# Mutating a minibinder against a clostridial rubrerythrin-domain protein

The target was a rubrerythrin diiron-binding domain-containing protein from Clostridia, possibly a single domain of it. Its binding site lay across helices bearing both hydrophobic and charged side chains.

Target sequence: MWHLSLFEPGELVRIAMELEKRGVTLYRQLAQKTVSSPVKDLLELLASEEEQHQLDFAALGGDFEPVDPRESYSGEYLDYVRSLVETHIFNDLVLLERMVSEAQTEKEVLRLAARLEKETILFFISMGHVIKPEKRQVVDDLIAQEEGHLAKIGRLLKEIR

Starting minibinder, 79 residues: MSDYEEFLEIVKEIRALREELDELEENGDEEDIEEVKEEFEELYDKAKDLMKKNPGDPRFGKHAKNFLEAIEVHYLEDN

Predicted structure:
């Protein structure tokens, strides 16, 4: 479980990389328990794209120059960002394993995947506000891709009924 | 304000309402959910119209399309 007792600029980038890693693991676990070809194929695609994000962050990790959020934002905003990280579904691995085991139907699996995408989008939006403006395009592109994931999940949910 | 700048302002409002809807759906107050959904749908329609007015503008590219599609399929599906 992550603990943000001191909010440092580089910590959010490291948390983003860990979120991508946990996303890959989760989507592959869900794909392994899924029998349906369309749902399984989507989950494998999501895992593959999350793995690429992890590689993209690793390639850029030394070049990120995050701003100190305390210089740019109020203490209330920083407390909000800490809350997003601390309540993120990936921050509690025991709860996450329970939710994965409890997702028995294709709808429940896809709803869990959608929740993960929504929470990750919120984190990336918040991270974008504490990264230098000239580097923000990388985060914006990731947000756009995550919105695309959410759209794909939603379309498949409508097909399953 | 350009059509794209107006679109970005609506996107900010939609994201705030998306967070509000997600909280309300966890808490289960249907009257409040319906009120927020109505505002949400009005903003969605405005954003979609701005995108339609600008079919060749690359600023209304994949990001705008992905955002609006995600909203449609997750929050407007019972139309």
């Amino acid at each position: 479980m992550w603990h943000l007792s001191l909010f440092e600029p580089g910590e959010l980038v490291r948390i983003a990389m860990e979120l991508e890693k946990r996303g890959v693991t989760l989507y592959r676990q869900l794909a392994q328990k899924t029998v349906s070809s369309p749902v399984k194929d989507l989950l494998e695609l999501l895992a593959s794209e999350e793995e690429q994000h992890q590689l993209d962050f690793a390639a850029l990790g030394g070049d990120f120059e995050p701003v100190d959020p305390r210089e740019s934002y109020s203490g209330e905003y920083l407390d909000y960002v800490r809350s997003l990280v601390e309540t993120h579904i990936f921050n509690d691995l025991v709860l996450l394993e329970r939710m994965v085991s409890e997702a028995q139907t294709e709808k429940e699996v896809l709803r869990l995947a959608a929740r993960l995408e929504k929470e990750t989008i919120l984190f990336f939006i918040s991270m974008g506000h504490v990264i230098k403006p000239e580097k923000r395009q990388v985060v914006d592109d990731l947000i756009a891709q995550e919105e695309g994931h959410l759209a794909k999940i939603g379309r498949l949910l409508k097909e399953i009924r | 304000m350009s059509d794209y700048e107006e679109f970005l302002e609506i996107v900010k409002e939609i994201r705030a309402l998306r967070e509000e809807l997600d909280e309300l759906e966890e808490n289960g107050d249907e009257e409040d959910i319906e009120e927020v959904k109505e505002e949400f749908e009005e903003l969605y329609d405005k954003a979609k119209d701005l995108m339609k007015k600008n079919p060749g503008d690359p600023r209304f590219g994949k990001h705008a399309k992905n955002f609006l599609e995600a909203i449609e399929v997750h929050y407007l599906e019972d139309n």

Binder helix 1 initially met target Tyr80, Lys118, Leu122, Ile125 and Glu147, while helix 3 ran along the target from Ala144 to Arg155. All structures and binding outcomes were computed, and none was checked by experiment. Each round mutated the best design so far.

## Round 1: His63 to Phe, His74 to Gln

Binder His63 rested against target Ala144, while His74 touched target Leu150 and Gly154 and hydrogen-bonded to the Leu150 backbone. Compared with the starting design, Phe63 and Gln74 together were predicted to roughly preserve affinity. Phe63 kept the Ala144 contact, and Gln74 kept the hydrogen bond without the packing, suggesting that neither offered anything new. The starting design was retained.

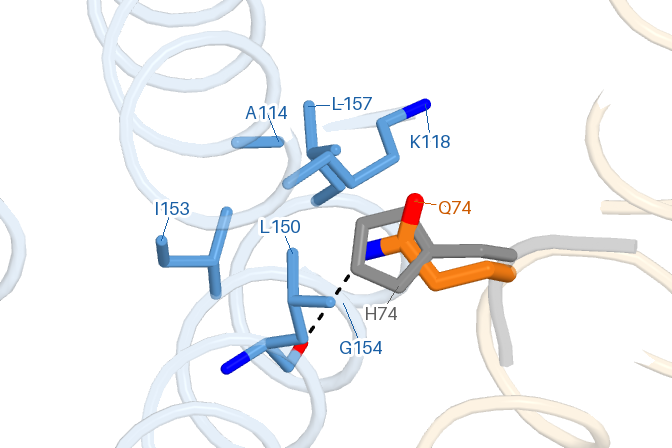
His74 to Gln, with the old side chain in gray, the new in orange, and target residues including Leu150 and Gly154 in blue. Throughout, dashed lines are the polar contacts of just the one model drawn; the discussion ignores those that don't recur across predictions.

## Round 2: Glu23 to Leu

Binder Glu23, on helix 1, had no lasting contact with the target. Carrying Leu there, the binder was greatly improved in predicted binding. Leu23 lay against target Tyr80, probably giving the aromatic ring a nonpolar partner that glutamate could not provide. Binder Arg15 also reached target Ile143, and Glu19 reached target Ile125 and His129, although helix 3 lost some packing. Leu23 was carried forward.

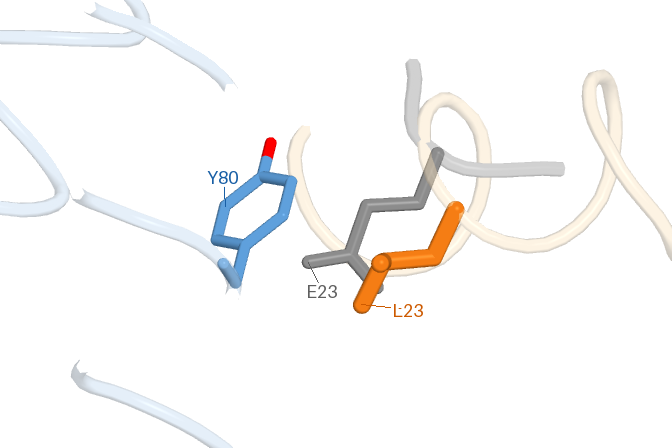
Glu23 to Leu beside target Tyr80, with the old binder overlaid on the new pose.

## Round 3: Glu19 to Asp

Binder Glu19, a turn from Leu23, hydrogen-bonded to target Tyr77, Ser126 and His129 and touched Tyr80 and Ile125. Put simply, Asp was predicted to make the binder stick far less tightly. No reliable binding arrangement emerged. The shorter side chain may have kept the cost of burying a charge while falling short of its partners. It was discarded.

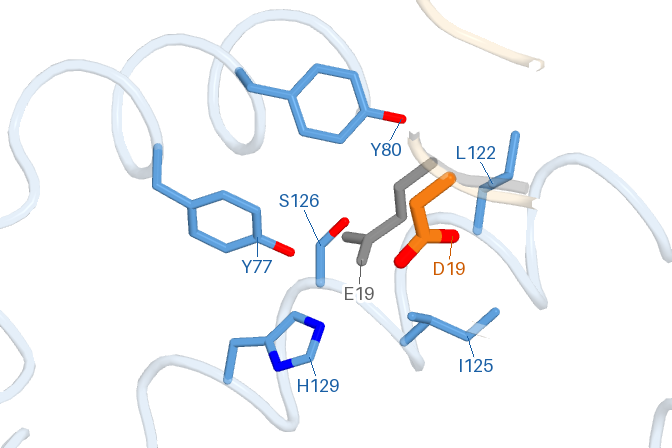
Glu19 to Asp, overlaid on the earlier pose, near target Tyr77, Ser126 and His129.

## Round 4: Ala70 to Ile

Binder Ala70, on helix 3, sat against target Leu150. Weaker binding was computed for Ile at this position. Ile70 touched target Glu147, Leu150 and Ala151, but binder Glu69 lost its packing against Ala151. The branched side chain may have crowded closely spaced helices, and Ala70 stayed.

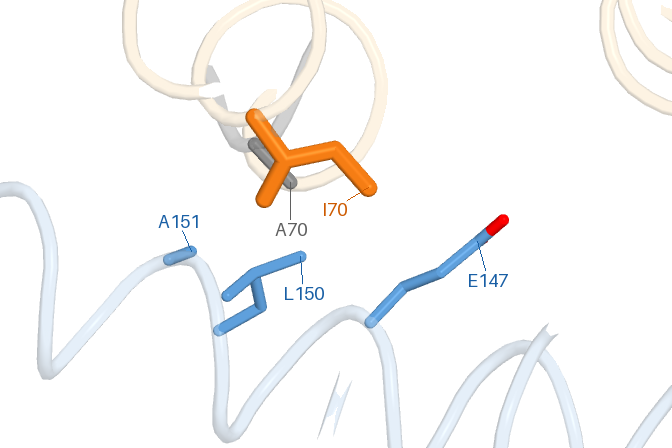
Ala70 to Ile with target Glu147, Leu150 and Ala151.

## Round 5: Glu19 to Asn

A short, neutral amide replaced binder Glu19, the hydrogen-bonding partner of target Tyr77, Ser126 and His129. Compared with the best design so far, this was predicted to reduce affinity. Asn19 touched only target Leu122, and helix 1 lost other contacts while helix 3 gained some. A polar group left without target partners was a plausible cause. The mutation was dropped.

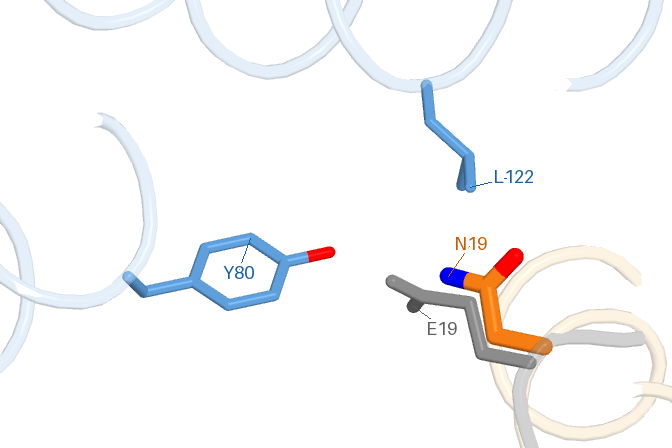
Glu19 to Asn near target Tyr80 and Leu122, with the old binder overlaid on the new pose.

## Round 6: Glu19 to Gln

Gln kept the length of binder Glu19, which reached target Tyr77, Ser126 and His129, but removed its charge. With it, the binder was impaired in modelled binding. Gln19 touched target Tyr80 and Leu122 and hydrogen-bonded to Tyr80 instead of the former partners. Length alone apparently could not sustain the network, and Glu19 stayed.

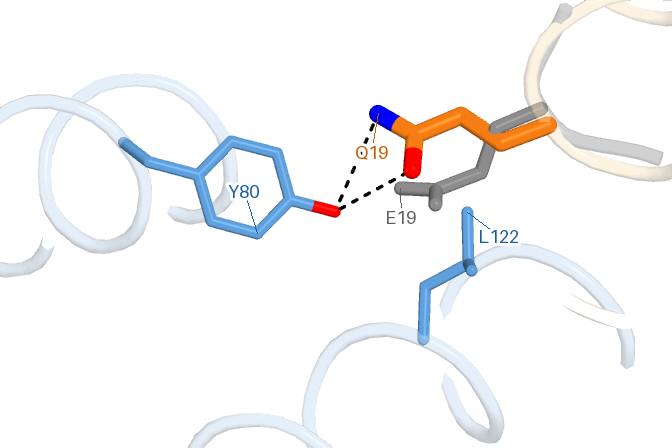
Glu19 to Gln near target Tyr80 and Leu122, with the old binder overlaid on the new pose.

## Round 7: Arg15 to Lys, Leu23 to Phe, His74 to Val

Binder Arg15 lay across target Ile125 and Ile143 and formed salt bridges with Asp140 and Glu147. Leu23 touched target Tyr80, and His74 engaged target Lys118 and Leu150. The three mutations were expected to loosen the binder's grip greatly. The variant could not be placed with confidence, so contacts did not reveal which change was responsible. None was kept.

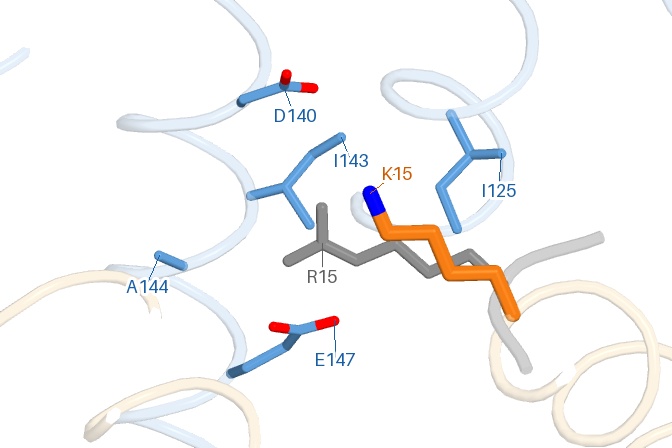
Arg15 to Lys with target Ile125, Asp140, Ile143 and Glu147.

## Round 8: Glu19 to Val

Small, nonpolar Val replaced binder Glu19, which combined its hydrogen bonds with packing against target Tyr80 and Ile125. Tighter binding was computed for this mutation. Val19 kept that packing and gave up the hydrogen bonds. Read alongside Asp, Asn and Gln, this suggested a mainly hydrophobic spot, where polar groups paid a price for leaving water that glutamate's network only partly repaid. Val19 was carried forward.

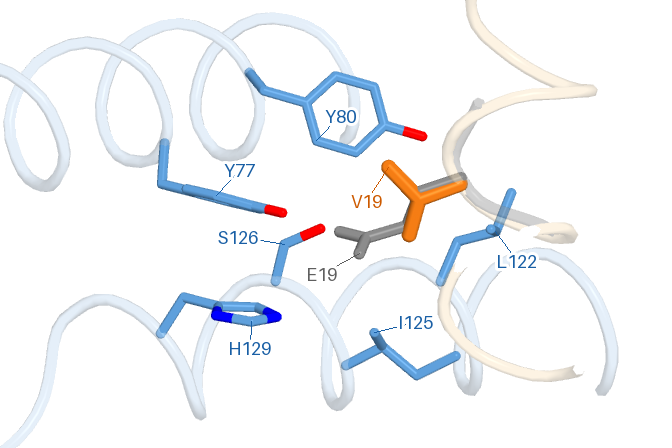
Glu19 to Val among target Tyr77, Tyr80, Ile125 and His129.

## Round 9: Arg15 to Leu, His74 to Asp, Glu77 to Ser

Binder Arg15 paired with target Glu147. His74 contacted target Lys118, Leu150, Ile153 and Gly154, while Glu77 only grazed target Lys158 and Arg161. Relative to the best design so far, the mutations were predicted to reduce affinity sharply. No dependable complex emerged. Removing the salt bridge or putting a charge beside target Leu150 could each have contributed. The set was rejected.

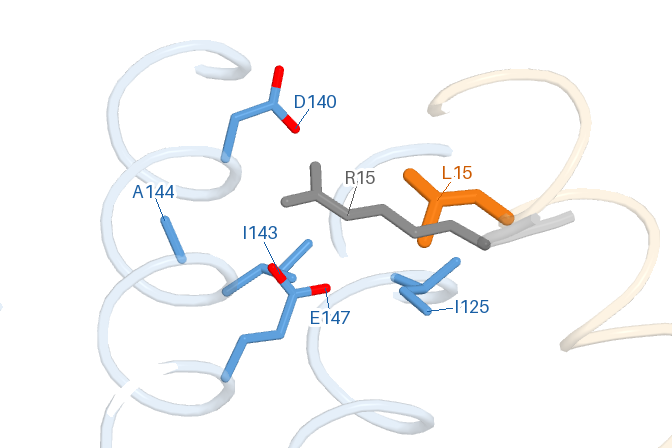
Arg15 to Leu, overlaid on the earlier pose, near target Ile125, Ile143 and Glu147.

## Round 10: Phe67 to Arg, Val73 to Trp, Tyr75 to Trp

On binder helix 3, Phe67 touched target Glu147, Val73 touched target Gly154 and Lys158, and Tyr75 touched target Lys118. Carrying the replacements, the binder was severely impaired in predicted binding. Arg67 formed a salt bridge with Glu147 and Trp73 spread over more of the target, but Trp75 made no stable contact and binder His74 lost its hold on target Leu150. The added bulk may have unseated the helix. None was kept.

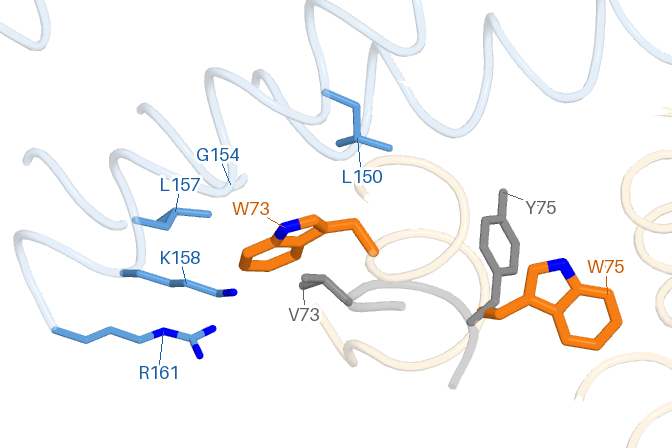
Val73 to Trp and Tyr75 to Trp with target Leu150, Gly154 and Lys158, the old binder overlaid on the new pose.

## Round 11: Leu23 to Phe, Asn66 to His

Binder Leu23 touched target Tyr80, while Asn66 sat against target Gly148 and Ala151 and hydrogen-bonded to Arg155. In the prediction, the pair of mutations made the binder stick much less tightly. Its position on the target was uncertain. Either ring may have been too bulky, but neither was tried alone. Both were dropped.

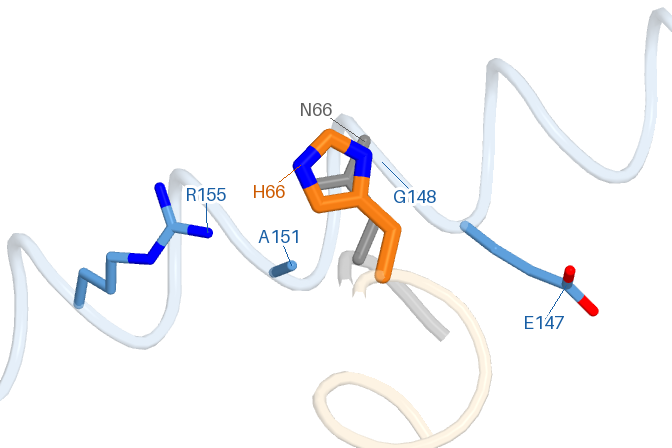
Asn66 to His with target Gly148, Ala151 and Arg155.

## Round 12: His74 to Met, Glu77 to Leu

Near the end of helix 3, binder His74 touched target Lys118, Leu150 and Ile153 and hydrogen-bonded to the target backbone. Glu77 merely brushed target Lys158 and Arg161. Stronger binding was computed for the double mutant. Met74 settled among target Lys118, Ile121 and Leu150, Leu77 met target Ala114 and Lys118, and binder Asp78 gained a salt bridge with Lys118. Nonpolar packing probably outweighed the lost hydrogen bonds, though each mutation's share was unknown. Both were carried forward.

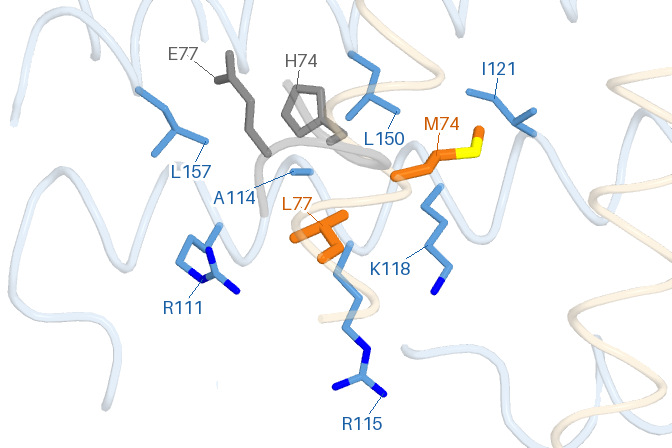
His74 to Met and Glu77 to Leu with target Ala114, Lys118, Ile121 and Leu150.

## Round 13: Arg15 to Gln, Lys65 to Ile, Ala70 to Asn

Binder Arg15 formed its salt bridge with target Glu147, Ala70 touched target Glu147 and Leu150, and Lys65 had no persistent target contact. Against the best design so far, the mutations were predicted to lower affinity greatly. Gln15 retained only target Ile125, Ile65 stayed clear, and Asn70 hydrogen-bonded to target Glu147 and Ala151. These bonds, and a new salt bridge from binder Arg18 to Glu147, apparently could not offset the loss of Arg15 or crowding at position 70. The set was discarded.

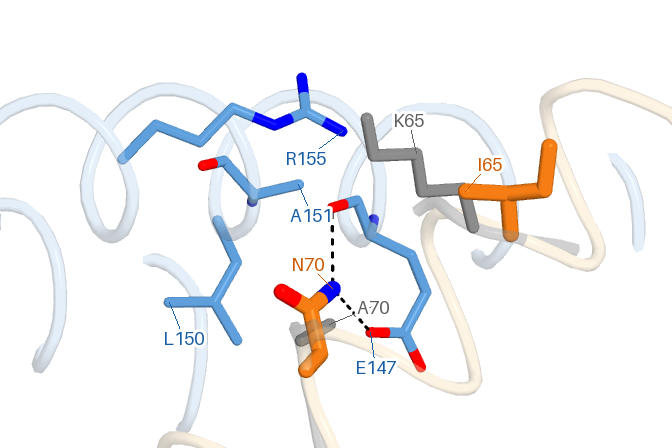
Ala70 to Asn and Lys65 to Ile with target Glu147, Leu150 and Ala151.

## Round 14: Asn66 to Glu, Leu77 to Phe

Binder Asn66 hydrogen-bonded to target Arg155, and Leu77 rested on target Ala114 and Lys118. With both replaced, the binder was poorer in modelled binding. Glu66 formed a salt bridge with Arg155, and Phe77 traded Lys118 for target Arg111 and Leu157. Helix 1 lost some packing, perhaps through a shift of the whole binder, but the contacts gave no clear cause. Neither mutation was kept.

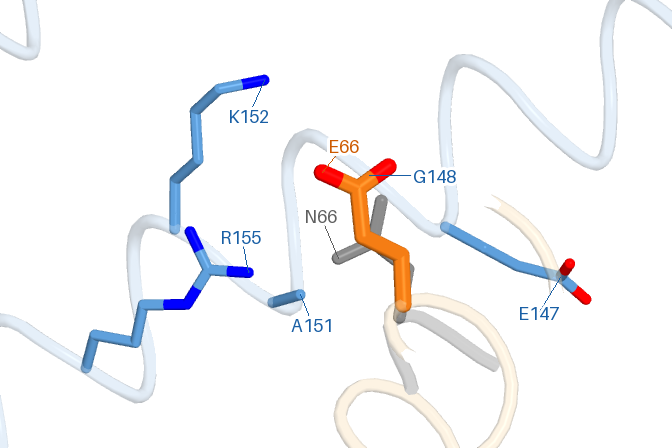
Asn66 to Glu with target Gly148, Ala151 and Arg155.

## Round 15: Arg15 to Tyr, Glu72 to Gln

Binder Arg15 and Glu72 formed salt bridges with target Glu147 and Lys158, respectively. The neutral replacements were expected to make the binder hold less tightly. Tyr15 touched target Ile121 and Ile125 and hydrogen-bonded to Glu147, while Gln72 scarcely reached Lys158. Loss of either charge pair could have explained the decline. Both original residues stayed.

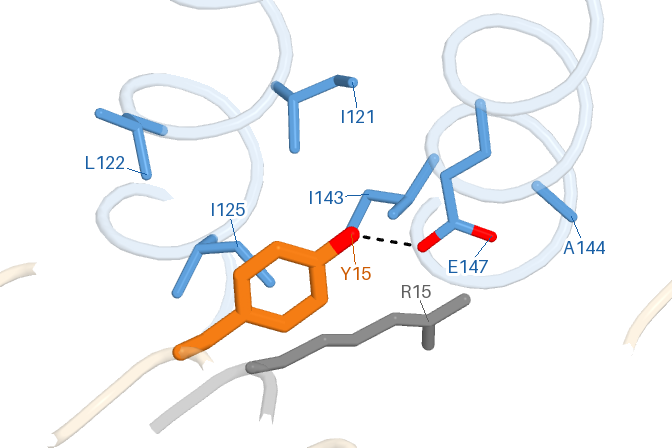
Arg15 to Tyr with target Ile121, Ile125 and Glu147.

## Round 16: Ala16 to Asp, Arg18 to Ser, Asp22 to Tyr

On binder helix 1, Ala16 had no stable target contact. Arg18 touched target Leu122 and lay near the like-charged Lys118, while Asp22 touched target Tyr80 and Leu122 and hydrogen-bonded to Tyr80. Tighter binding was computed for the three mutations together. Asp16 hydrogen-bonded to target His129, and Ser18 only skimmed Leu122. Tyr22 lay against target Leu84, Lys118 and Leu122 and hydrogen-bonded to Glu119. Broader packing, new hydrogen bonds and relief of repulsion may all have helped. All three were carried forward.

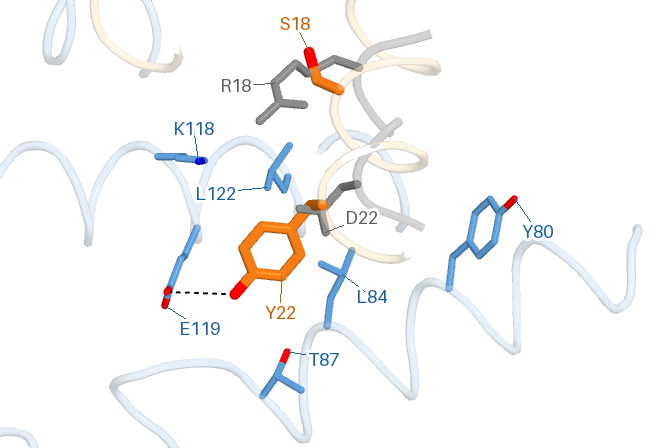
Asp22 to Tyr and Arg18 to Ser with target Leu84, Lys118, Glu119 and Leu122.

## Round 17: Asp49 to Ala, Leu76 to Phe

Binder Asp49, on helix 2, had no lasting target contact, and Leu76 hardly reached target Arg111. Compared with the best design so far, the mutations were predicted to leave affinity about the same. Neither new residue engaged the target steadily, which probably explained the indifference, although neighbouring helix 3 contacts shifted. Neither was adopted.

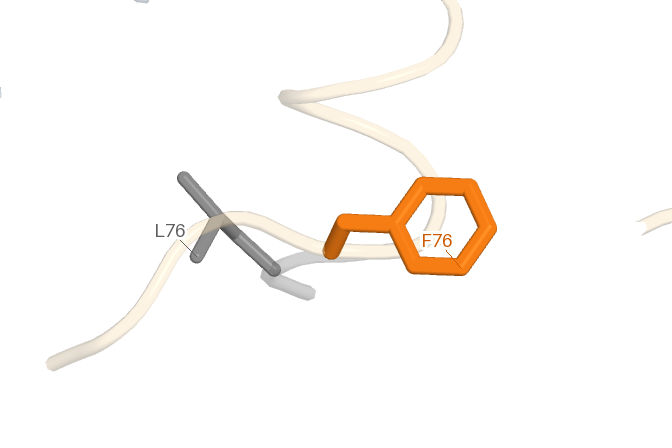
Leu76 to Phe, with no target residue close enough to be drawn.

## The final design

The best design overall came from round 16 and was predicted to bind far better than the start, with a confidently modelled interface. Its new residues were Asp16, Ser18, Val19, Tyr22, Leu23, Met74 and Leu77.

Final sequence: MSDYEEFLEIVKEIRDLSVELYLLEENGDEEDIEEVKEEFEELYDKAKDLMKKNPGDPRFGKHAKNFLEAIEVMYLLDN

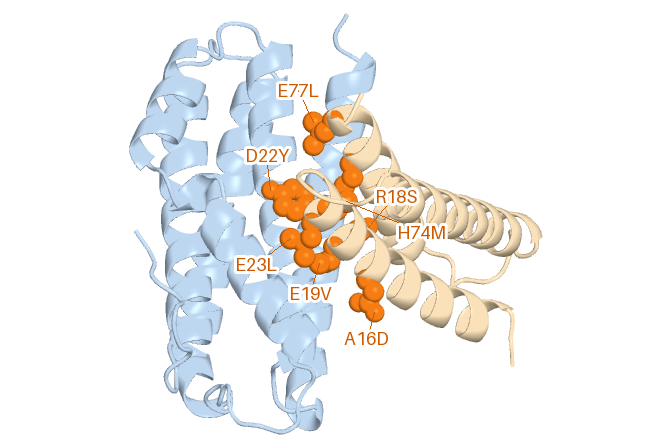
The final complex, with the target in pale blue, the binder in pale orange, and side chains that differ from the start as orange spheres.

## What the target wanted from a binder

The predictions favored nonpolar coverage of two target patches. On binder helix 1, Val19, Tyr22 and Leu23 covered target Tyr80, Leu84, Leu122 and Ile125. On helix 3, Met74 and Leu77 covered target Ala114, Lys118, Ile121 and Leu150. The evidence was firmest for the aliphatic residues at 19 and 23, each introduced alone.

Around these patches, the favored designs kept complementary polar groups: binder Arg15 against target Glu147, Asn66 and Glu69 against target Arg155, and Glu72 against target Lys158. Every variant lacking Arg15 was predicted to bind more weakly, although each carried other mutations too.

The predictions favored keeping a small Ala at binder position 70 and avoiding Asp, Asn and Gln at 19. Less certainly, because they came in combinations, they disfavored Phe at 23 and added bulk along helix 3. Extra salt bridges or hydrogen bonds did not reliably improve predicted binding when existing packing was lost.